Antibody designs against pyrimidine/purine nucleoside phosphorylase

Target sequence: MSQFENVTIIKKANVYYDGKVTSRSILFQDGSKKTLGILMPGQYDFGTDEKEIMEILDGELLVKLPGQEVWSEIKGGQSFEVPAKSRFQMDVKKISDYCCSYIQNS

Starting Fv (heavy chain HC and light chain LC, each numbered sequentially): VH: QVQLKQSGPGLVQPSQSLSITCTVSGFFETGYYVHWVRQSPGKGLEWLGLIDHDGDPYYSPAFISRLSISEDNSKSQVFFKMNSLQADDTAIYFCARSTHGRHAMRLDYWGQGTSVTVSS VL: DIVMTQSQKFMSTTVGDRVSITCKASQNLDYTLAWYQQKPGQSPKLLIYSASFRYTGVPDRFTGSGSGTDFTLTISNMQSEDLADYFCQQDYTEGSSTFGGGTKLEIK

Here is the predicted structure of the unmutated complex.
């Protein structure tokens, strides 16, 4: 069972698409940030500031990454990366549980 | 029942300021953004700027020198102010919401528009 | 700024026809494009976002396609209530957005 220990949780949720996409921000002692959230079935477009690693803990979706012409299937236990300063599309087929990691430039 | 209701004057003299209030209701306080777009016969639709739920404004570079967007969350109101109006600022001004971050691509609910004429 | 060009300002059509409205961007947008419908005296209404995603409640006869610089809104089985102005909008760069000049559909 994976878990986060000794973190700060921001109580106010991040809400997108009228609640079809939600998350809560998790702040780590080293200053890094992740979000834990739910994707309801639907079609979404999101932008990135920082590079993001999207881990799908459970669920099923299609993703189209920047510069790609085809959709890739992502199921629970899989992940994908999105470059900083870019956009990506998701076509969520089943309720999906996710963890997003925000990767800062070094 | 998502609603954006606009108020403000319809006739403005050159060099004066335009102020419009957008009252929002029927959706979450968090996770939405209020955008401003105007429409004129000569220039069509132009995106002007936005304010996020936390009260942070973002402006189109073309308007940043004379545009101010602010809010009063206790009244669910967003305030639009544009200074130094000229004749070519004559347009219909809209507020519109998105739930898609600072991007303007998914403006799904619009105010009724405020018709503004800059007399000369 | 990214220039959005809708080369046809007016299009004549008949009920039942298939109509294709085009929008061309001055640079690559990937898929960050929306389509709006506007009837006289009304505010714009969102039809398509992210190039091909149909907004809730929009009839299936409206289809968005394309990516990069060339985008198309297709209306199959044209209806009289579809007479309107149609605008594309790009949102590729955060904090900056531009619209096409519009295409007005008319019935012959």
């Amino acid at each position: 069972m994976s878990q986060f220990e000794n973190v700060t949780i921001i109580k106010k949720a991040n809400v997108y698409y009228d609640g079809k996409v939600t998350s809560r921000s998790i702040l780590f002692q080293d200053g890094s940030k992740k979000t834990l959230g739910i994707l309801m079935p639907g079609q979404y477009d999101f932008g990135t500031d920082e590079k993001e690693i999207m881990e799908i803990l459970d669920g099923e979706l299609l993703v189209k990454l920047p510069g790609q012409e085809v959709w890739s299937e992502i199921k629970g236990g899989q992940s994908f990366e999105v470059p900083a300063k870019s956009r990506f599309q998701m076509d969520v087929k089943k309720i999906s549980d996710y963890c997003c990691s925000y990767i800062q430039n070094s | 029942q998502v609603q954006l209701k606009q108020s403000g004057p319809g006739l403005v003299q050159p060099s004066q300021s335009l102020s419009i209030t957008c009252t929002v209701s029927g959706f979450f306080e968090t996770g939405y953004y209020v955008h401003w777009v105007r429409q004129s016969p000569g220039k069509g639709l132009e995106w002007l700027g936005l304010i996020d739920h936390d009260g942070d404004p973002y402006y189109s570079p073309a308007f940043i020198s004379r545009l101010s967007i602010s809010e009063d969350n206790s009244k669910s109101q967003v305030f639009f102010k544009m200074n130094s109006l000229q004749a070519d600022d004559t347009a219909i001004y809209f507020c519109a919401r998105s739930t898609h971050g600072r991007h303007a691509m998914r403006l799904d609910y619009w105010g009724q528009g405020t018709s503004v004429t800059v007399s000369s | 700024d990214i220039v959005m060009t809708q080369s046809q300002k007016f299009m004549s059509t008949t009920v039942g026809d298939r109509v294709s409205i085009t929008c061309k961007a001055s640079q690559n947008l990937d898929y960050t494009l929306a389509w709006y419908q506007q009837k006289p005296g009304q505010s714009p209404k969102l039809l398509i976002y992210s190039a091909s995603f149909r907004y809730t409640g929009v009839p299936d006869r409206f289809t968005g396609s394309g990516s990069g610089t060339d985008f198309t809104l297709t209306i199959s089985n044209m209806q009289s209530e579809d007479l309107a102005d149609y605008f594309c909008q790009q949102d590729y760069t955060e904090g900056s957005s531009t619209f096409g000049g519009g295409t007005k559909l008319e019935i012959k």

All structures and binding outcomes here were predicted by computation, and none was measured.

Design 1. It seemed from the prediction that the HC R102->H, LC Y31->L and LC F53->L variant bound far less strongly than the starting design, which remained the running best. LC Y31 in CDR-L1 had lain against the target's R87–Q89 strand and hydrogen bonded to its backbone. In the shifted pose, leucine reached only target K64. The CDR-L2 leucine kept target Q43 but lost Y44, W71 and Q89. HC 102 made no lasting contact either way, so losing the aromatic rings was the likelier cause.

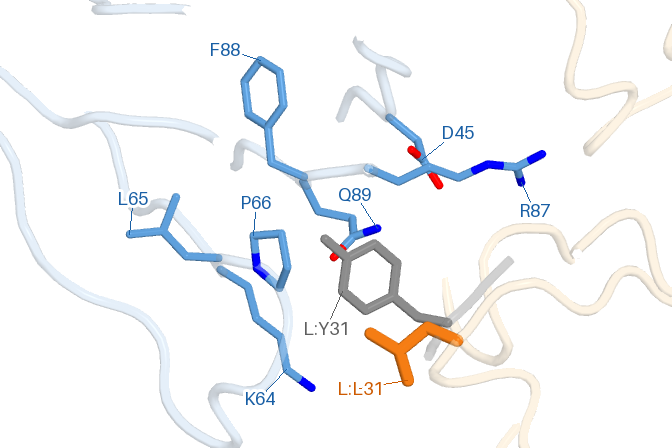
LC Y31->L near target K64 and R87–Q89, with the old side chain gray, the new one orange and target residues blue. Dashes in these pictures mark polar contacts in a single prediction; the text goes by what most predictions agree on, which may be fewer bonds.

Design 2. When HC R97->K, HC D108->M and LC F53->H were applied, predicted binding weakened sharply. In CDR-H3, HC R97 had formed a salt bridge with target D18, while HC D108 sat near that same acid. LC F53 had covered the patch around target Y44 and W71. The variant could not be placed reliably on the target, leaving its contacts unknown and no single mutation to blame.

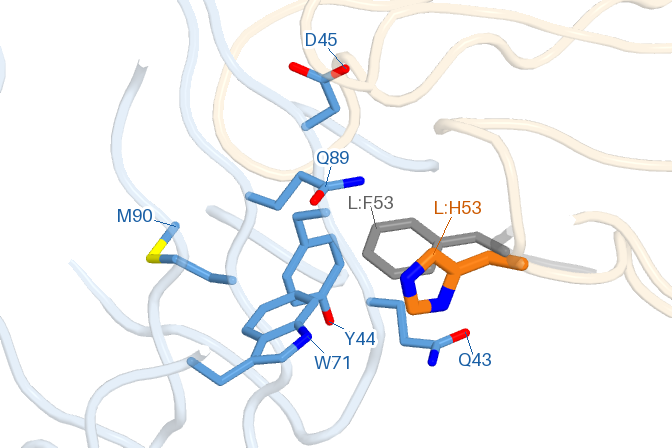
LC F53->H, laid onto the earlier pose, beside target Q43, Y44, W71 and Q89.

Design 3. Predicted affinity class for HC F28->L, HC R97->K and LC F53->P: severely compromised. The CDR-H1 leucine only grazed target V15, where phenylalanine had rested. Lysine kept the positive charge but not the salt bridge to target D18, and proline touched only Q43 of the patch LC F53 had covered. The pose moved, and LC Y31 lost backbone bonds to target R87 and F88. Any of these losses could have contributed.

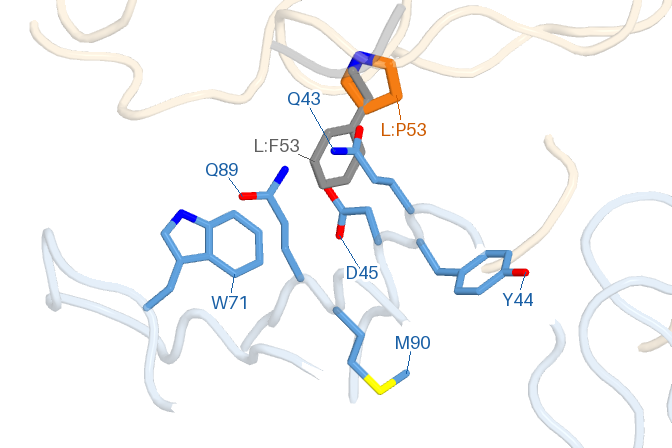
LC F53->P beside target Q43, Y44, W71 and Q89.

Design 4. Next came HC G31->S, HC H100->N and LC D30->E. They helped predicted binding, and this design became the running best. Where glycine had only brushed target V15, the CDR-H1 serine packed against it and hydrogen bonded to its backbone. The longer acid in CDR-L1 reached target P66 and the G67 backbone, and LC D91 gained a salt bridge to target R87. These gains apparently outweighed losses in CDR-H3, where asparagine still lay against target Y17 but gave up histidine's hydrogen bonds to Y17 and D45.

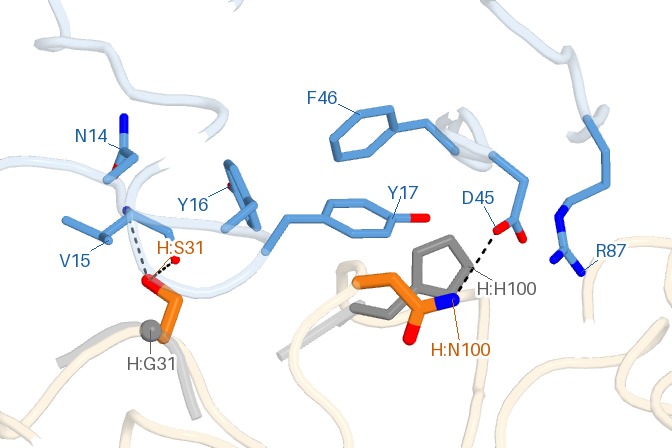
HC H100->N and HC G31->S near target V15, Y17 and D45.

Design 5. Under the HC T99->I variant, the modelled interaction was strongly disfavoured relative to design 4. Threonine in CDR-H3 had paired its backbone with that of target Y17, whereas isoleucine only packed against that residue. HC R106 found new bonds to target Y17 and D45 but also came near the like-charged target R87. The lost pairing and that repulsion may explain the drop in this pose.

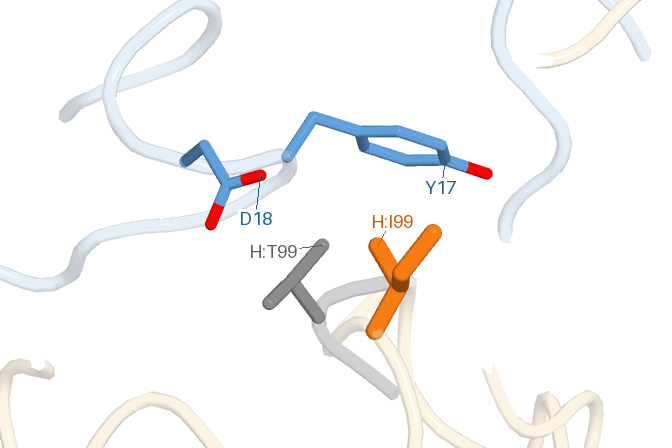
HC T99->I beside target Y17 and D18.

Design 6. Once HC S31->R, HC T99->I and HC A104->V were in the sequence, predicted affinity was much lower. Arginine gave up serine's hold on target V15 and only skimmed N14 and Y16. Isoleucine again lost the backbone pairing with target Y17, this time resting on Y16. The CDR-H3 valine sat more fully on target D45 than alanine had. Since HC T99->I had been costly alone, the other mutations could not be judged.

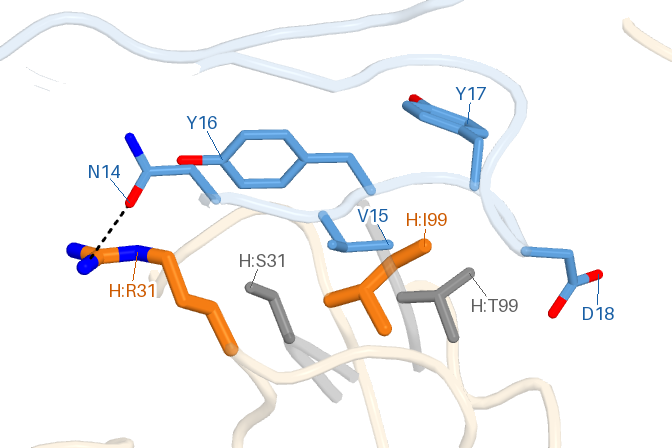
HC S31->R and HC T99->I along target N14–D18.

Design 7. The HC S31->A, LC S50->T and LC Y92->H variant seemed, as modelled, to bind far less strongly than the running best. Alanine lost target V15, and histidine in CDR-L3 lost tyrosine's faint touch on target R87. In CDR-L2, threonine bonded to target D45 but dropped serine's hydrogen bonds to Q89, perhaps because its extra methyl group fitted poorly. The backbone pairing of HC T99 with target Y17 also disappeared.

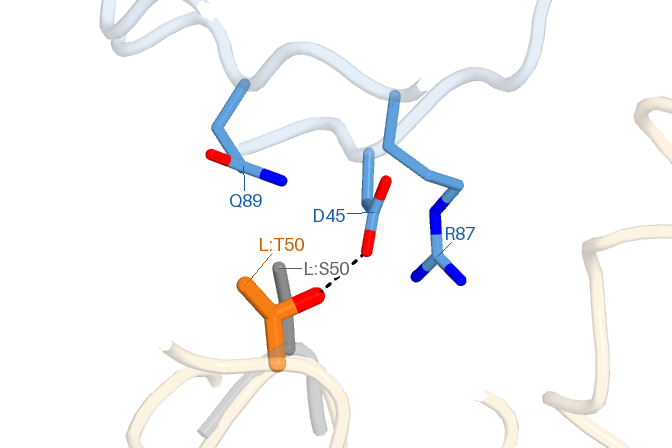
LC S50->T near target D45, R87 and Q89.

Design 8. When HC T99->R, LC Y31->W and LC D91->Y were applied, the computed interaction weakened greatly. Arginine traded the backbone pairing with target Y17 for packing and a salt bridge to D18. Tryptophan still covered target R87–Q89, but without tyrosine's bonds to the backbone. In CDR-L3, replacing aspartate removed both the salt bridge and a backbone hydrogen bond to target R87. Added bulk apparently did not make up for the lost polar contacts.

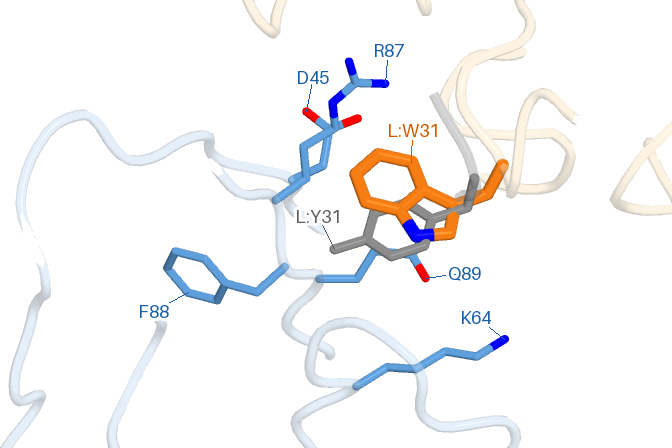
LC Y31->W beside target D45 and R87–Q89.

Design 9. Predicted affinity class for HC R106->Y: improved, making this the running best. The CDR-H3 arginine had leaned on target Y17. Tyrosine instead packed on target D45 and hydrogen bonded to both D45 and R87. A neutral hydroxyl can donate and accept hydrogen bonds, which plausibly suited this pair of opposite charges. The pose shifted and HC Y32 engaged target D18, while the bonds from HC S31 and LC E30 to the target backbone were shed.

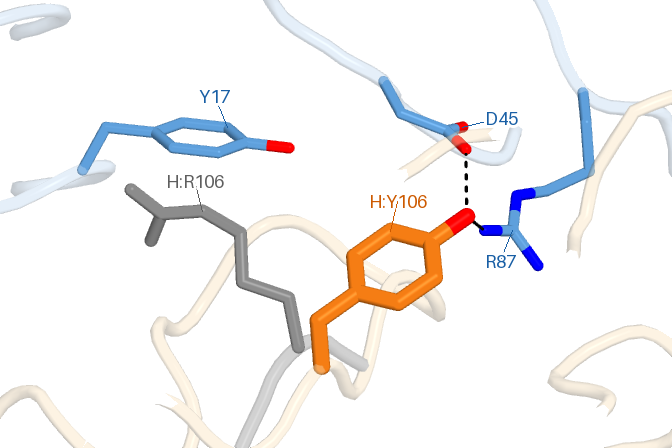
HC R106->Y among target Y17, D45 and R87.

Design 10. The next mutation was HC H103->R. It did not appreciably change predicted binding, and design 9 was kept. The CDR-H3 histidine had lain along target G47–D49, hydrogen bonding to D49 and, through its backbone, to R87. Arginine rested on target G47 and R87 without those bonds, while HC F28 picked up target K12. The histidine's particular contacts therefore seemed replaceable.

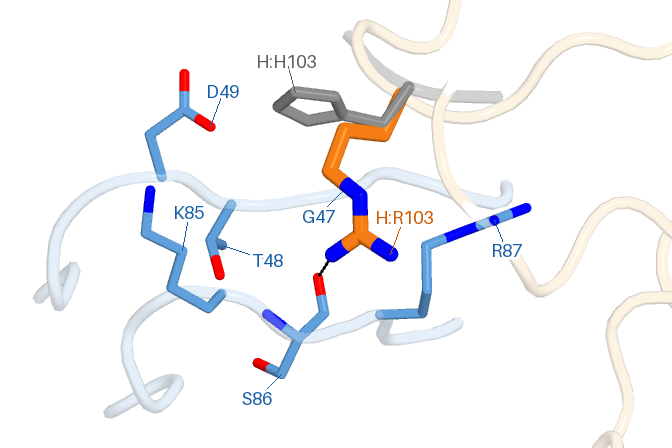
HC H103->R near target G47, T48, D49 and R87.

Design 11. Under the HC Y32->R, HC R102->I and LC S50->T variant, binding was predicted to be heavily disfavoured. Arginine in CDR-H1 did not take over tyrosine's hold on target D18, despite its complementary charge. In the running best, HC R102 had packed on target Y16, formed a salt bridge with E52 and hydrogen bonded to G47 and target Y102. Isoleucine kept none of this. LC T50 again lacked serine's bonds to target Q89, so the damage could have had several sources.

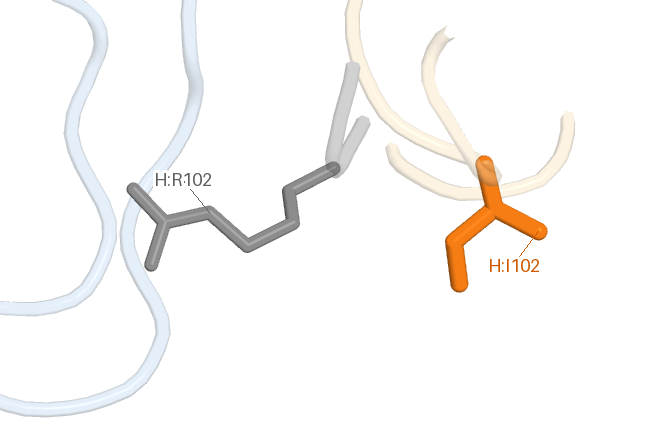
HC R102->I, with the old binder laid onto the new pose and no target residue near enough to draw.

Design 12. Once HC S31->G, HC T99->I and LC Y31->H were in the sequence, predicted affinity was higher, and this became the running best. The contacts did not explain the gain well. Glycine loosened the contact with target V15, histidine stayed on target R87–Q89 without tyrosine's backbone bonds, and HC T30 gained target K12. Unlike in design 5, HC T99 had already lost its backbone pairing with target Y17, so isoleucine simply continued its packing. That may be why the mutation was now tolerated.

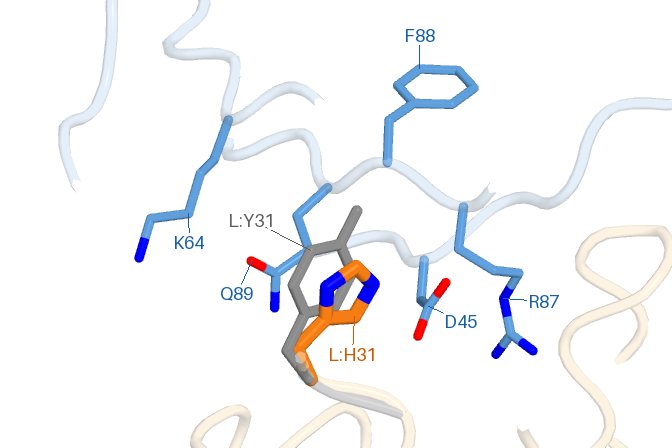
LC Y31->H beside target R87, F88 and Q89.

Design 13. It seemed that the LC E30->H variant bound about as strongly as the running best in the prediction, and design 12 stayed. By now the CDR-L1 glutamate only grazed target P66, G67 and R87, and histidine made no persistent contact. This position at the rim apparently had little to lose.

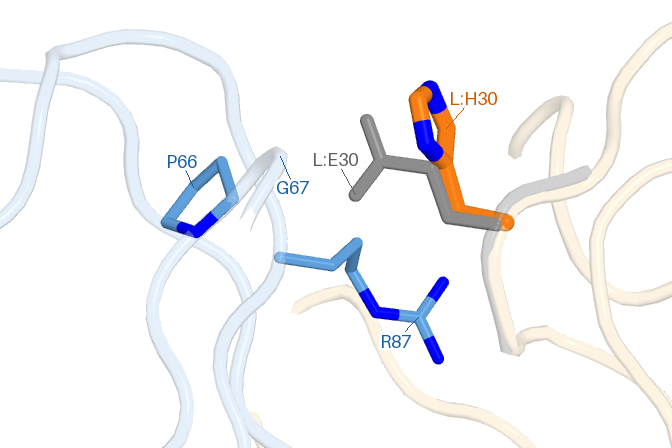
LC E30->H near target P66, G67 and R87.

Design 14. When HC G31->L was applied, predicted binding persisted essentially unchanged, so the mutation was not kept. Leucine packed against target V15, which glycine had hardly reached, but neighbouring HC T30 let go of target K12. The new hydrophobic contact may have merely offset that loss.

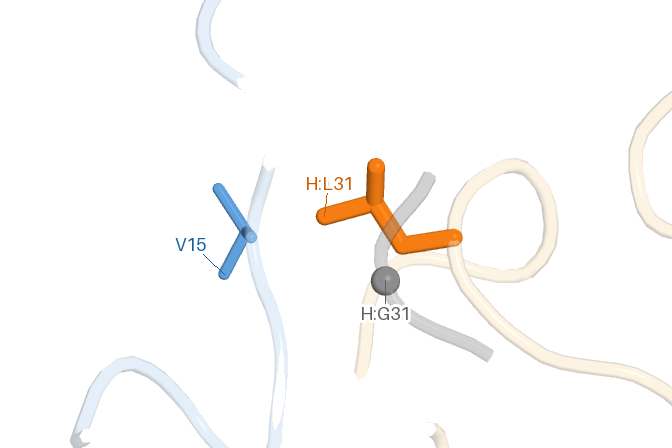
HC G31->L beside target V15.

Design 15. Predicted affinity class for HC G101->S: about unaltered, and glycine was retained. This CDR-H3 glycine had paired its backbone with target G47. Serine instead bonded to the backbone of target D45 and lay against Y17 and F46, while HC Y32 and HC H103 lost packing on target D18 and D49, respectively. The loop seemed able to exchange one backbone partner for another at little cost.

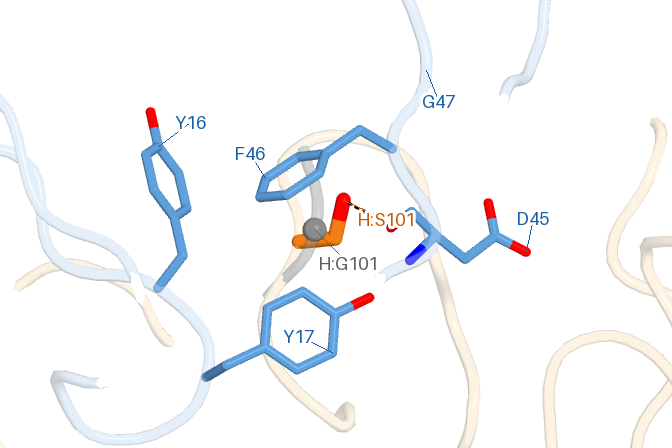
HC G101->S among target Y17, D45, F46 and G47.

Design 16. The next set was HC G101->R, HC R102->L and LC D91->E. It hurt predicted binding badly. HC R101 only brushed target Y16, and the backbone pairing with target G47 passed to HC L102. That leucine packed on target Y16 and F46 but could not replace arginine's bonds to E52 and target Y102. LC E91 lost target R87 despite keeping its charge, suggesting that the acid's length mattered too. The separate costs could not be resolved.

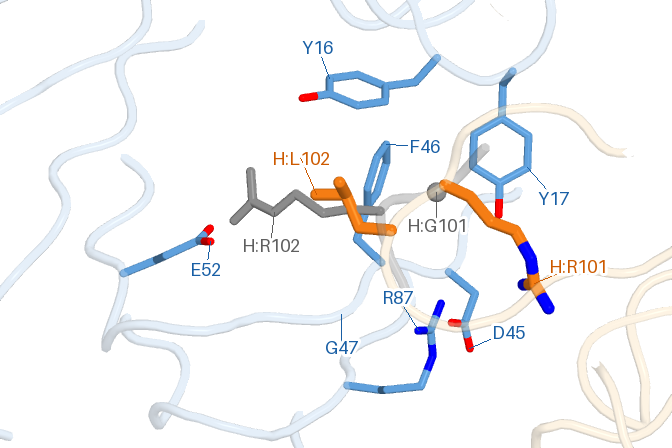
HC R102->L and HC G101->R near target Y16, F46, G47 and E52.

Design 17. Under the HC D108->S variant, the modelled interaction was largely unaffected, and the running best stood. Serine, which made no lasting contact, removed a negative charge from beside target D18. However, HC R97 lost its salt bridge to that residue and HC Y32 loosened its hold. HC Y109 bonded to target D18 instead, and HC I99 paired its backbone with target Y17. Gains and losses appeared to cancel.

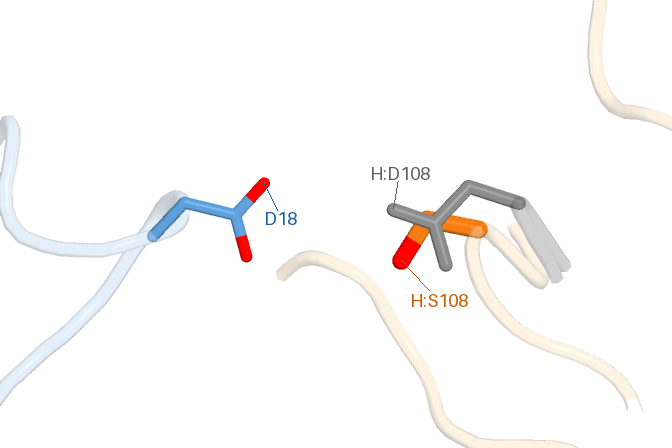
HC D108->S beside target D18.

Design 18. Once HC R97->Y, HC N100->I and HC D108->M were in the sequence, predicted affinity was far lower. Among these CDR-H3 residues, tyrosine lost the salt bridge to target D18, isoleucine lost asparagine's contact with target Y16, and methionine settled on target Y17. HC Y32 also released target D18. Design 17 had tolerated losing the salt bridge, so the broader retreat from this loop was the likelier cause.

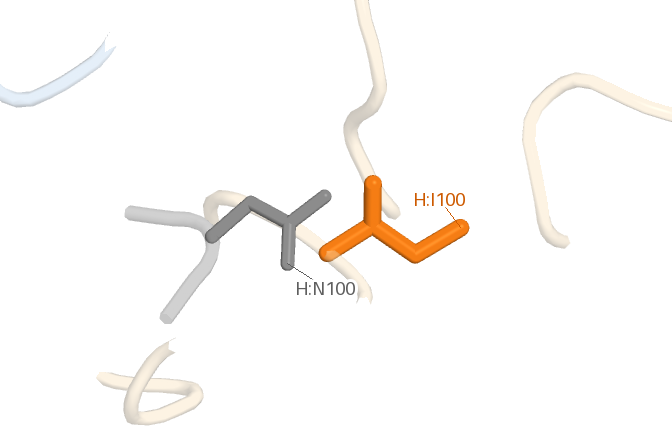
HC N100->I, with the old binder laid onto the new pose and no target residue within drawing range.

Design 12 was the best overall, with a confidently modelled interface and far better predicted binding than the start. It carried HC T99->I, HC H100->N, HC R106->Y, LC D30->E and LC Y31->H, with HC 31 back at glycine.

Final sequence: VH: QVQLKQSGPGLVQPSQSLSITCTVSGFFETGYYVHWVRQSPGKGLEWLGLIDHDGDPYYSPAFISRLSISEDNSKSQVFFKMNSLQADDTAIYFCARSINGRHAMYLDYWGQGTSVTVSS VL: DIVMTQSQKFMSTTVGDRVSITCKASQNLEHTLAWYQQKPGQSPKLLIYSASFRYTGVPDRFTGSGSGTDFTLTISNMQSEDLADYFCQQDYTEGSSTFGGGTKLEIK

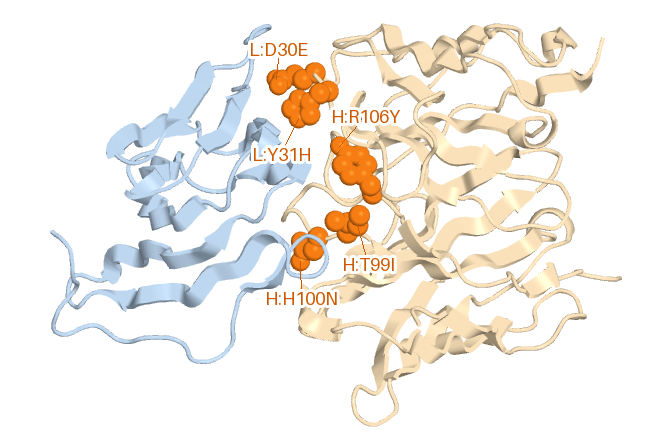
The final complex, with the target pale blue, the binder pale orange and side chains that differ from the start as orange spheres.

The predictions favoured a binder that met target D45, R87 and Q89 with well-placed polar groups. Tyrosine at HC 106, bridging target D45 and R87, was the only gain traced to one mutation. Around it, the favoured residues were a short acid at LC 91 for target R87, serine at LC 50 for target D45 and Q89, and histidine or tyrosine at LC 31 against the R87–Q89 strand. Phenylalanine at LC 53 covered the patch around target Y44 and W71. On the heavy chain, the predictions favoured arginine at HC 102 for target E52 and Y102, a small residue at HC 101, and partners for target D18 such as HC Y32 and HC R97.

The changes to avoid were smaller residues at LC 53, leucine or tryptophan at LC 31, threonine at LC 50, aliphatic residues at HC 102, and replacements of LC D91 or HC R97. All appeared only in combinations, so each warning was an inference. Isoleucine at HC 99 depended on context and was costly where it displaced a backbone pairing with target Y17. In the later designs, LC 30, HC 31, HC 103 and HC 108 each accepted a substitution with little predicted effect.